Target: EthD domain-containing protein from Frankia.

Target sequence: MEKVVFVAHQPGDTPSPSPADVEQLNQRLLGELPAERYLGISLQLEDRATTDRWQRRTEPVARRFAATLSVWVEAGEDTADAAALVDEVWPDHVTGVVTEAVVRWNGPRQVSATQPLPGHTVTALLYRPPSLTHDQLVRHWIDVHQPMSLRIHPARNYVRNVVARVLPAAGKPASDDPFSDTTQFDAISDEYFASLEDILDPSRFYGSDVSQTTWQQNATTIGDDVGLFLDGTRMAAAIMDEYLLRDFRAPRTPGVS

Starting binder sequence, the first parent: SEKDVVAIEAWLYVEAKMKYGGHAEVEIEPLESESPDPDDYVFRLTVRAGGKEKTTIVPVLVN

Predicted structure:
Amino acid sequence: MEKVVFVAHQPGDTPSPSPADVEQLNQRLLGELPAERYLGISLQLEDRATTDRWQRRTEPVARRFAATLSVWVEAGEDTADAAALVDEVWPDHVTGVVTEAVVRWNGPRQVSATQPLPGHTVTALLYRPPSLTHDQLVRHWIDVHQPMSLRIHPARNYVRNVVARVLPAAGKPASDDPFSDTTQFDAISDEYFASLEDILDPSRFYGSDVSQTTWQQNATTIGDDVGLFLDGTRMAAAIMDEYLLRDFRAPRTPGVS
Amino acid sequence: SEKDVVAIEAWLYVEAKMKYGGHAEVEIEPLESESPDPDDYVFRLTVRAGGKEKTTIVPVLVN
Repeated sequence: MEKVVFVAHQPGDTPSPSPADVEQLNQRLLGELPAERYLGISLQLEDRATTDRWQRRTEPVARRFAATLSVWVEAGEDTADAAALVDEVWPDHVTGVVTEAVVRWNGPRQVSATQPLPGHTVTALLYRPPSLTHDQLVRHWIDVHQPMSLRIHPARNYVRNVVARVLPAAGKPASDDPFSDTTQFDAISDEYFASLEDILDPSRFYGSDVSQTTWQQNATTIGDDVGLFLDGTRMAAAIMDEYLLRDFRAPRTPGVS
Repeated sequence: SEKDVVAIEAWLYVEAKMKYGGHAEVEIEPLESESPDPDDYVFRLTVRAGGKEKTTIVPVLVN
């Protein structure tokens, strides 16, 4: 089974979709992506107001991290029908085949075309600094940053998506992908939180039920580490509303026959 | 308020480490704001890396 992620940007003045627009898009995804080929479908849409509040933005942003579409297919299956839909809705996108690791999953698995998951996902595009290779970023993430984040942050879910290859955009020449010439993101992180306050309140984000001295030290520890393996001048991050549209990825549940 | 100052300091520290690298030394000092709005904050950010030092005055607005 392969995971393919479509990472979409859009102009900052693009109107946010209405709830009806979102439901129509979700129904279109379900109708156009056959269940016999697409074993899972997840759509994340940026919550702009919350992202801007989280990032302490005071100025308009010209290019926004608008969405991710994740699809799961059997290995070797193409995703051309998903690519065609994404190209129509979000012409500014990059498609990656990723190696997914579900490191923690304590959040809900509610499938719905009309209701997002009740919590909130922080999704980030991770770029290596000039001093590191792709593999060095990944090694540091797995061995150092991931255990630290799992200890400090109150995330219910933690997912690593390491980019294995970038696919060319539909109808575009493969040799002229500006992201392949300028270094693409190396990975996509997903951290799901039960409430917005778990993200927005540093006394919760940097540790629940700890002293101010402790969460301040935790913030210093996280900050020191992100600066060692990430290029923060290129990182894009957003708070996402996540719709789980299809989940046939056979979860192992003990005691279920 | 003091909670706002502490929260902004943590945010600035992380932002500075991401911008200048994890080996950079980062010092943050709250300054007295001339604005009458109690939610207007000003900080002095000092970054030291590779034998060089840069100081920036950073205004921050809170909702």

The structures and effects described here were all computed with a structure prediction model, which judged each interface, and none has been confirmed by experiment.

**Variant 1: K17L, L61E**

The variant combined K17L with L61E. In the parent, K17 on the binder's first helix lay against the target's G223 and D224 and formed a salt bridge with D224, while L61 on the third strand packed against the target's T58. With both mutations tried, binding to the target dropped sharply, per model, and the parent was retained. The variant was not placed with confidence, so no new contacts could be read. Leucine cannot pair with D224, which may have contributed, although L61E was not tested separately.

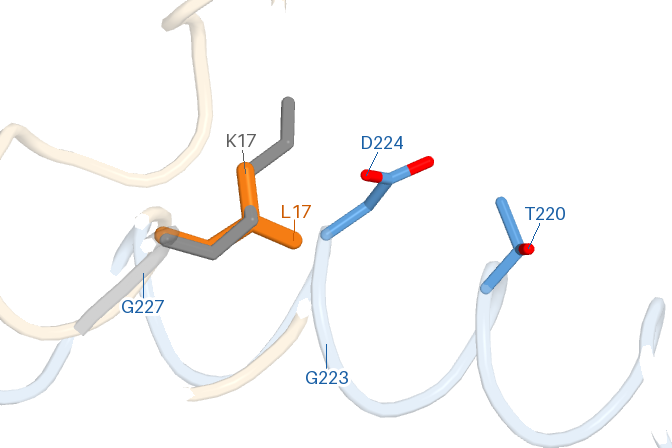
K17L, laid onto the parent's pose, near the target's T220, G223, D224 and G227, with the old side chain in gray, the new one in orange and the target's residues in blue. Here and below, any dashes link polar atoms that lie close in one sampled model; the text goes by what most predictions agree on, which may be fewer bonds.

**Variant 2: I8D, K17R, M18F**

Three helix 1 mutations were combined: I8D, K17R and M18F. I8 had only grazed the target's R56, K17 held the salt bridge with D224, and M18 packed against V226, G232 and M235. Within the binder, these changes together strongly decreased its predicted affinity for the target, and the parent stood. The model gave no reliable placement for the new side chains. K17R preserved the positive charge, so charge loss at that position cannot account for the result; the responsible mutation remains unresolved.

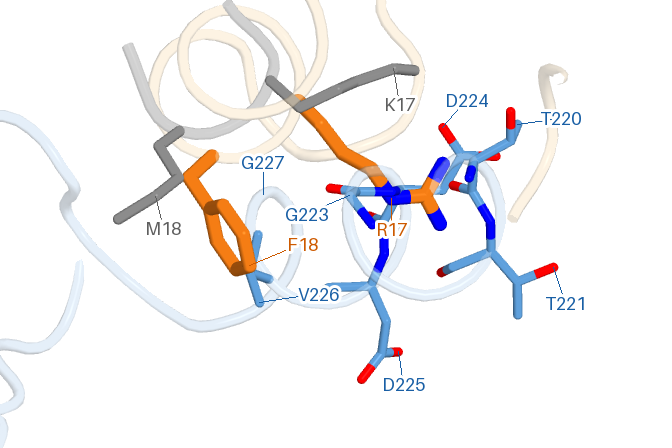
M18F and K17R, laid onto the parent's pose, near the target's T220, T221, G223, D224, D225, V226 and G227.

**Variant 3: Y13R, K19H, H23F**

This variant carried Y13R, K19H and H23F. Y13 on helix 1 packed against the target's T220 and D224 and hydrogen-bonded to D224; K19 made slight contact with T233; H23, in the loop after the helix, packed against L228. The variant was predicted to be a far weaker binder than the parent, which was kept. Its interface could not be modelled confidently. Y13R removed an aromatic ring, a plausible but unisolated cause.

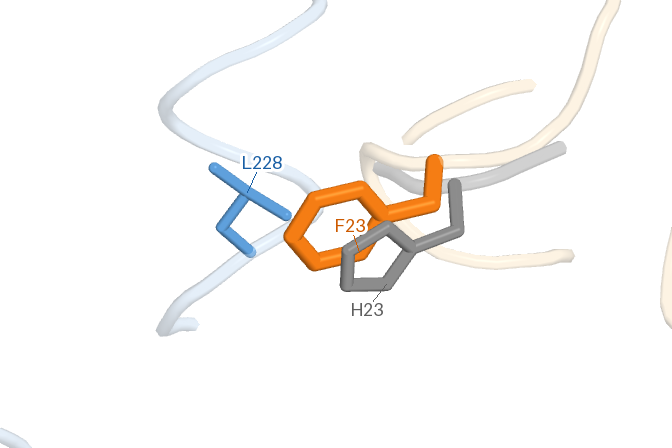
H23F, laid onto the parent's pose, beside the target's L228.

**Variant 4: A7R, I8L, M18N**

A7R, I8L and M18N were introduced together on helix 1. A7 sat against the target's P202, I8 lay at the edge of R56, and M18 packed against V226, G232 and M235. Judged against the parent, the combination conferred greatly diminished predicted binding, and the parent was unchanged. No dependable contacts emerged for the variant. The long, charged arginine at a site occupied by a small alanine and the polar asparagine in place of methionine are both possible causes.

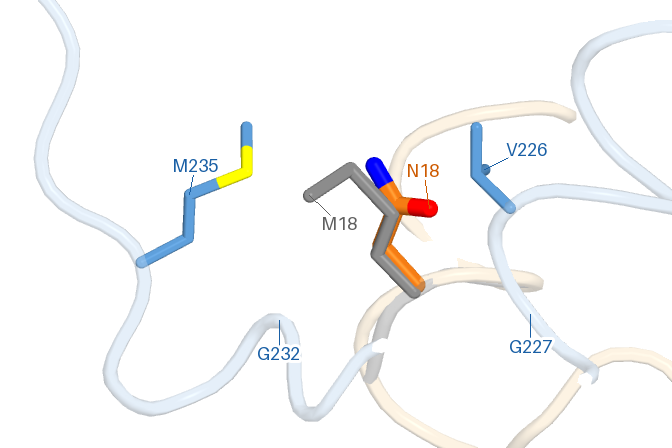
M18N, laid onto the parent's pose, near the target's V226, G227, G232 and M235.

**Variant 5: I8Y, K19T, G21L**

The mutations were I8Y, K19T and G21L. All three parent residues touched the target only lightly: I8 at R56, K19 at T233, and G21, in the loop, at G227. Binding was evaluated for the combination, which by prediction hurt it badly; the parent was carried forward. The model did not settle on a trustworthy arrangement. G21L put a bulky side chain where glycine had none, so crowding is one possible explanation.

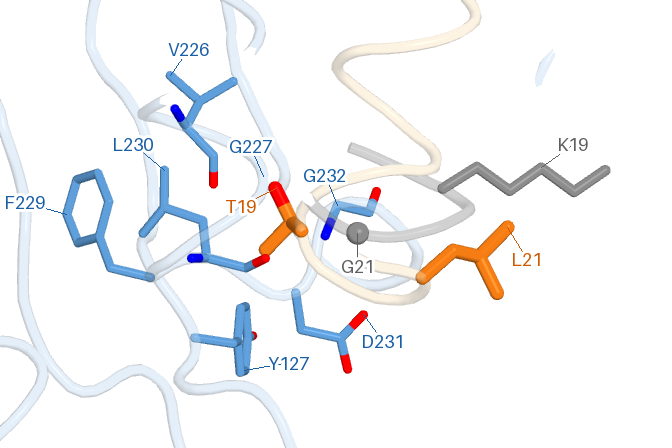
G21L and K19T, laid onto the parent's pose, near the target's Y127, V226, G227, F229, L230, D231 and G232.

**Variant 6: A7G, Y13F, K17L**

This variant joined A7G, Y13F and K17L. A7 packed against the target's P202, while Y13 and K17 both engaged D224, the first by a hydrogen bond and the second by a salt bridge. With the three mutations tried, binding to the target fell steeply, per model, and the parent remained in place. The new side chains had no confidently modelled position. Phenylalanine and leucine lack the polar groups that engaged D224, which may explain part of the loss.

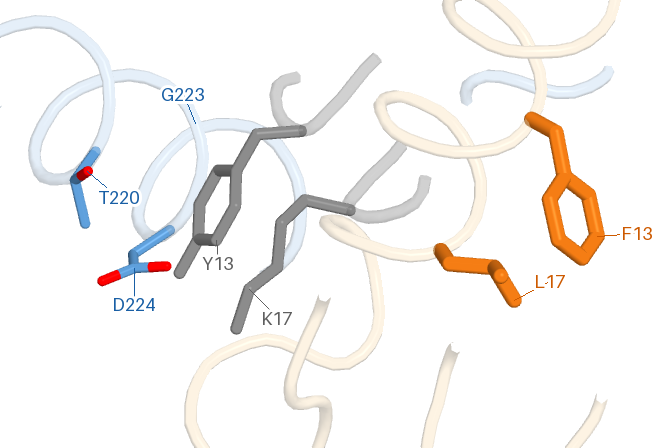
K17L and Y13F, laid onto the parent's pose, near the target's T220, G223 and D224.

**Variant 7: A7P, V14A, M18D**

Helix 1 received A7P, V14A and M18D. In the parent, A7 contacted the target's P202, V14 contacted G223, and M18 packed against V226, G232 and M235. Within the binder, the combined change greatly decreased its predicted affinity for the target, leaving the parent as it was. The variant's pose was too uncertain to interpret. Proline is poorly tolerated inside helices, and M18D placed a charge at a largely nonpolar contact; either could have contributed.

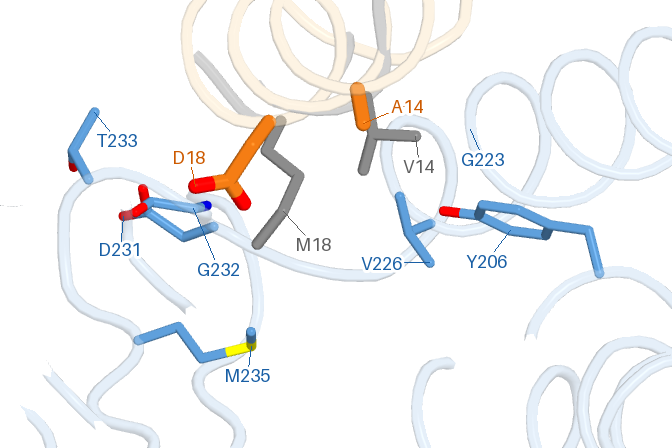
M18D and V14A, laid onto the parent's pose, near the target's Y206, G223, V226, D231, G232, T233 and M235.

**Variant 8: V6L, K52E, L61N**

V6L, K52E and L61N were combined. V6, on helix 1, packed against the target's Q212, W215 and Q216; K52, on strand 3, had no lasting contact; L61 packed against T58. The variant was predicted to be a weaker binder than the parent, which was retained. L6 still packed against Q212 and W215 but no longer against Q216, N61 lost T58, and the binder's K3 gained a salt bridge with D201. The lost packing may have outweighed that gain.

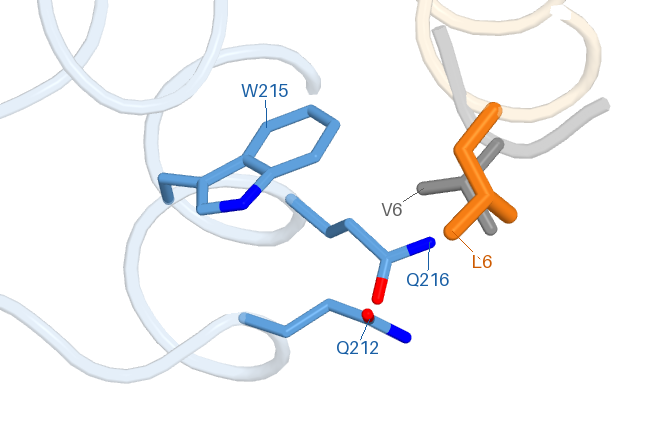
V6L beside the target's Q212, W215 and Q216.

**Variant 9: A10P, G22N**

The two mutations were A10P in helix 1 and G22N in the following loop. A10 packed against the target's W215, and G22 formed a backbone-to-backbone hydrogen bond with G227. Judged against the parent, the pair conferred severely diminished predicted binding, and the parent was kept. Neither new residue was positioned with confidence. A proline within the helix probably disturbed its fold, though the contribution of G22N cannot be separated.

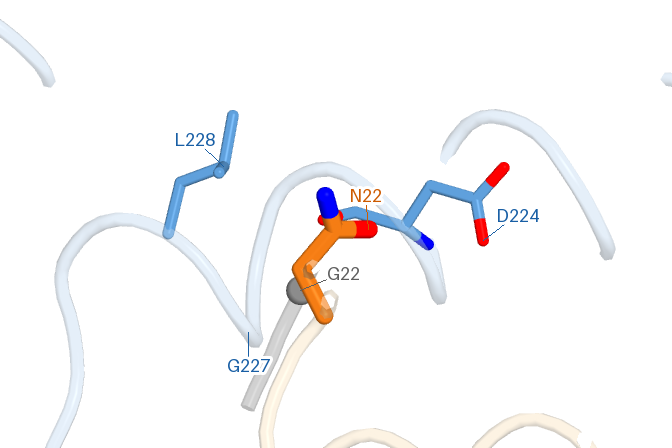
G22N near the target's D224, G227 and L228.

**Variant 10: A7Q, K17L, K19R**

A7Q, K17L and K19R were made together. A7 rested on the target's P202, K17 paired with D224, and K19 just reached T233. Binding was evaluated for the combination, which by prediction hurt it severely, so the parent did not change. No firm interface was modelled. K19R conserved charge, whereas K17L removed the partner of D224; the latter is a reasonable suspect, but A7Q was also present.

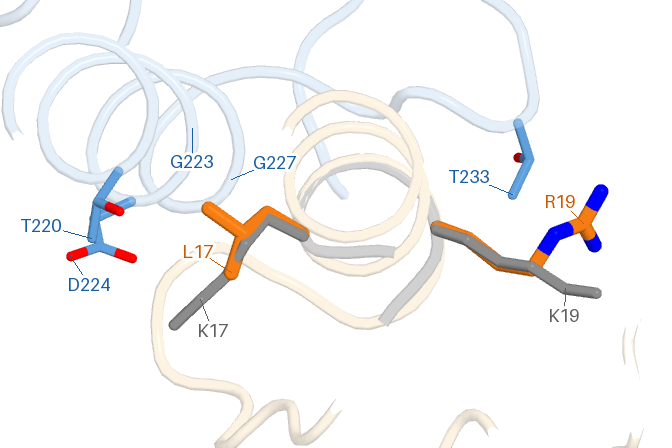
K17L and K19R, laid onto the parent's pose, near the target's T220, G223, D224, G227 and T233.

**Variant 11: Y13R, G22S, G50D**

This variant contained Y13R, G22S and G50D. Y13 packed against the target's T220 and D224 and hydrogen-bonded to D224, G22 made its backbone hydrogen bond to G227, and G50, in a distant loop, had no stable contact. With these mutations tried, binding to the target was much reduced, per model, and the parent persisted. The resulting pose was unreliable. Loss of the tyrosine ring may have mattered, but the effects were not separated.

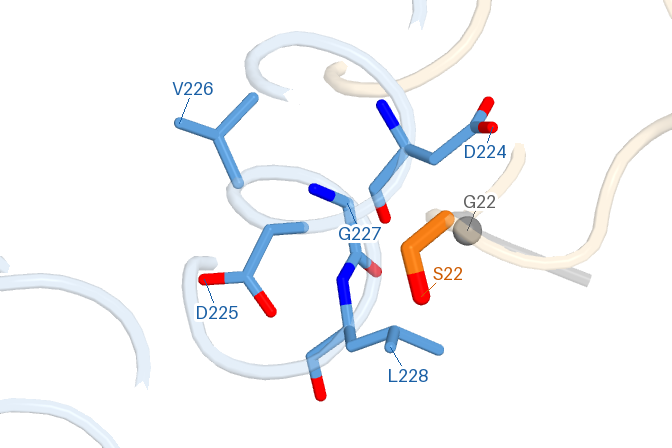
G22S, laid onto the parent's pose, near the target's D224, D225, V226, G227 and L228.

**Variant 12: A7M, A10G, E15D**

A7M, A10G and E15D were placed on helix 1. A7 packed against the target's P202, A10 against W215, and E15 came only marginally near Q55. Within the binder, the combined change markedly decreased its predicted affinity for the target; the parent was retained. The model offered no secure contacts for the replacements. A longer side chain at position 7 and a more flexible glycine at position 10 are both possible contributors.

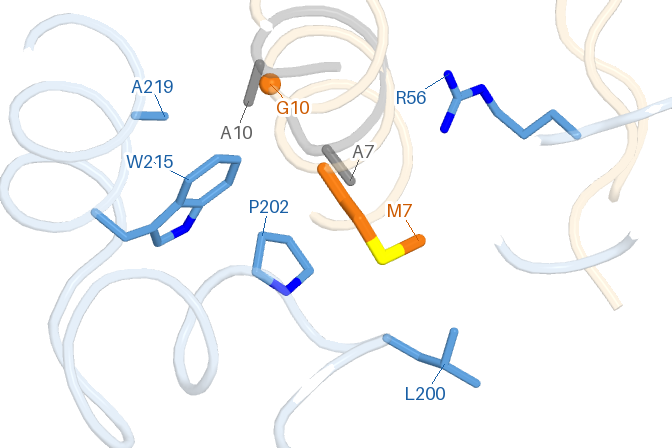
A7M and A10G near the target's R56, L200, P202, W215 and A219.

**Variant 13: V14E, H23R, N63D**

The mutations were V14E, H23R and N63D. V14 packed against the target's G223, H23 packed against L228, and N63, near the binder's C-terminus, lightly touched R53. The variant was, by prediction, a much weaker binder than the parent, which again stood. Its contacts could not be assigned confidently. V14E introduced charge into a nonpolar helix position, a likely but unproven source of the loss.

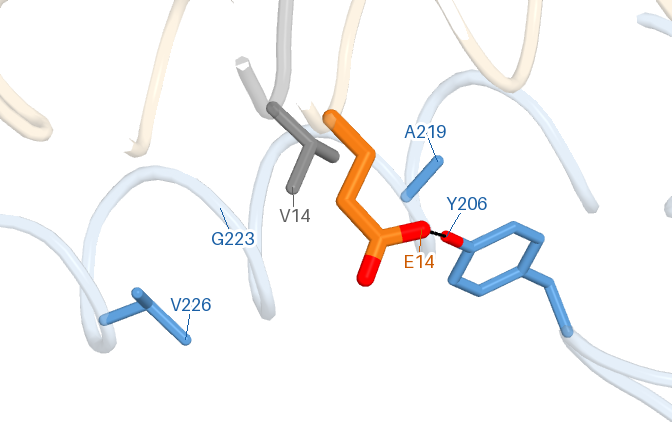
V14E near the target's Y206, A219, G223 and V226.

**Variant 14: E15R, H23N**

E15R on helix 1 was paired with H23N in the loop. E15 had marginal contact with the target's Q55, and H23 packed against L228. Judged against the parent, the pair conferred improved predicted binding, and the variant became the new parent. R15 made no lasting contact, and N23 only brushed L228. The gain therefore came without added contacts at either position, and the contacts do not explain it.

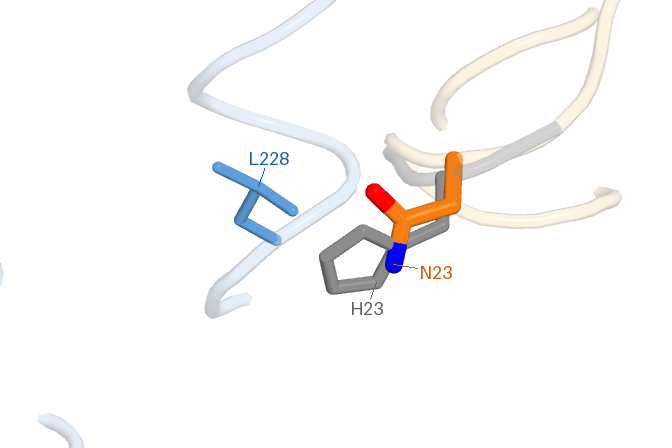
H23N beside the target's L228.

**Variant 15: L61N, V62T, N63D**

Three neighboring mutations near the C-terminus, L61N, V62T and N63D, were added to the new parent. There, L61 packed against the target's T58 and made a backbone hydrogen bond to R56, V62 lightly touched R56, and N63 packed against R53 and R56. Binding was evaluated for the combination, which by prediction helped it, and this variant became the parent. T62 kept its light touch on R56, while N61 and D63 held no stable contacts. The improvement is not explained by these losses.

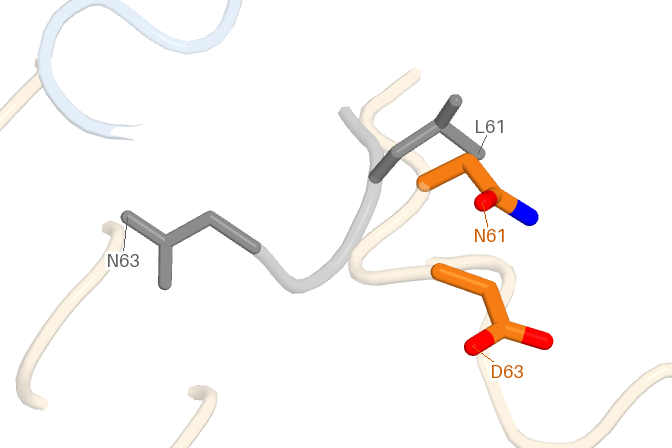
N63D and L61N, with the old binder laid onto the new pose and no target residue close enough to be drawn.

**Variant 16: A7S, W11F, M18F**

A7S, W11F and M18F were introduced on helix 1. A7 packed against the target's P202, W11 against Q55 and R56, and M18 against V226, G232 and M235. With all three tried, binding to the target dropped sharply, per model, and the parent was kept. S7 and F11 retained their partners, F18 added L230, and the binder's A10 packed against W215. The listed contacts do not account for the loss.

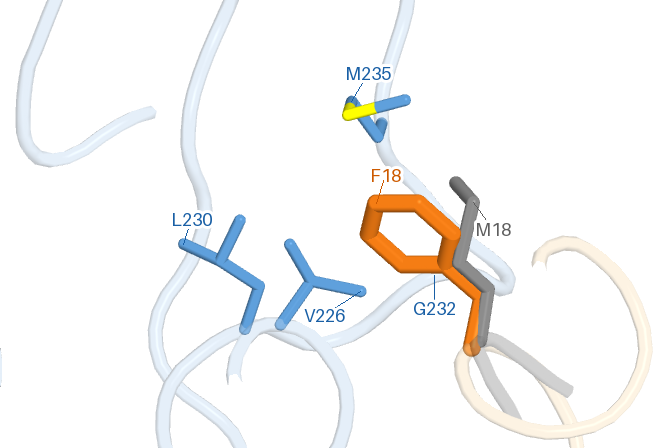
M18F near the target's V226, L230, G232 and M235.

**Final design**

The best design was the parent carrying E15R, H23N, L61N, V62T and N63D, predicted to bind better than the starting binder.

Final binder sequence: SEKDVVAIEAWLYVRAKMKYGGNAEVEIEPLESESPDPDDYVFRLTVRAGGKEKTTIVPVNTD

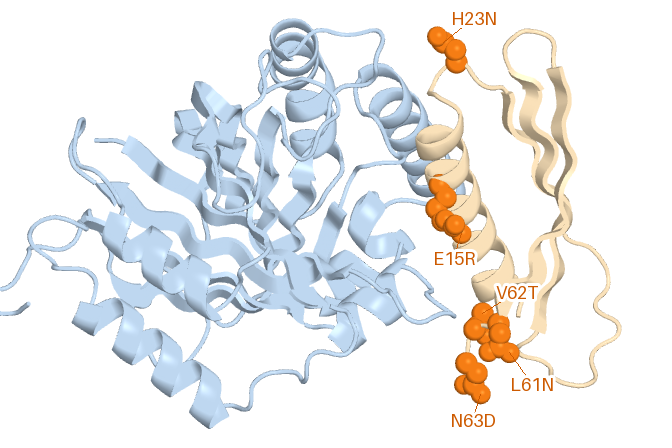
The whole final complex, with the target in pale blue, the binder in pale orange and the side chains that differ from the start shown as orange spheres.

**What this target wants from a binder**

The predictions favor a binder that keeps its first helix largely intact. V6 supplies nonpolar packing against the target's Q212, W215 and Q216; A7 is a small residue against P202; W11 is an aromatic one against Q55 and R56. Y13 combines a ring with a hydrogen bond to D224, K17 adds a positive charge facing D224, and V14 and M18 provide nonpolar contacts along G223, V226, G232 and M235. In the loop, G22 contributes a backbone hydrogen bond to G227.

Every variant that altered A7, Y13, V14, K17, M18 or G22 was predicted to be much worse, but always in combination, so no single position is proven essential. The cautious course is to avoid proline within the helix, charge at V14 or M18, and loss of the polar partners of D224. Conservative swaps are not automatically safe: variants containing K17R or M18F also failed.

The predictions were more permissive at the edges. E15R with H23N, and then L61N with V62T and N63D, improved the design as groups despite fewer contacts. These positions still depend on context: L61N also appeared in a weaker variant, as did N63D, and H23 replaced by phenylalanine or arginine occurred only in combinations that failed.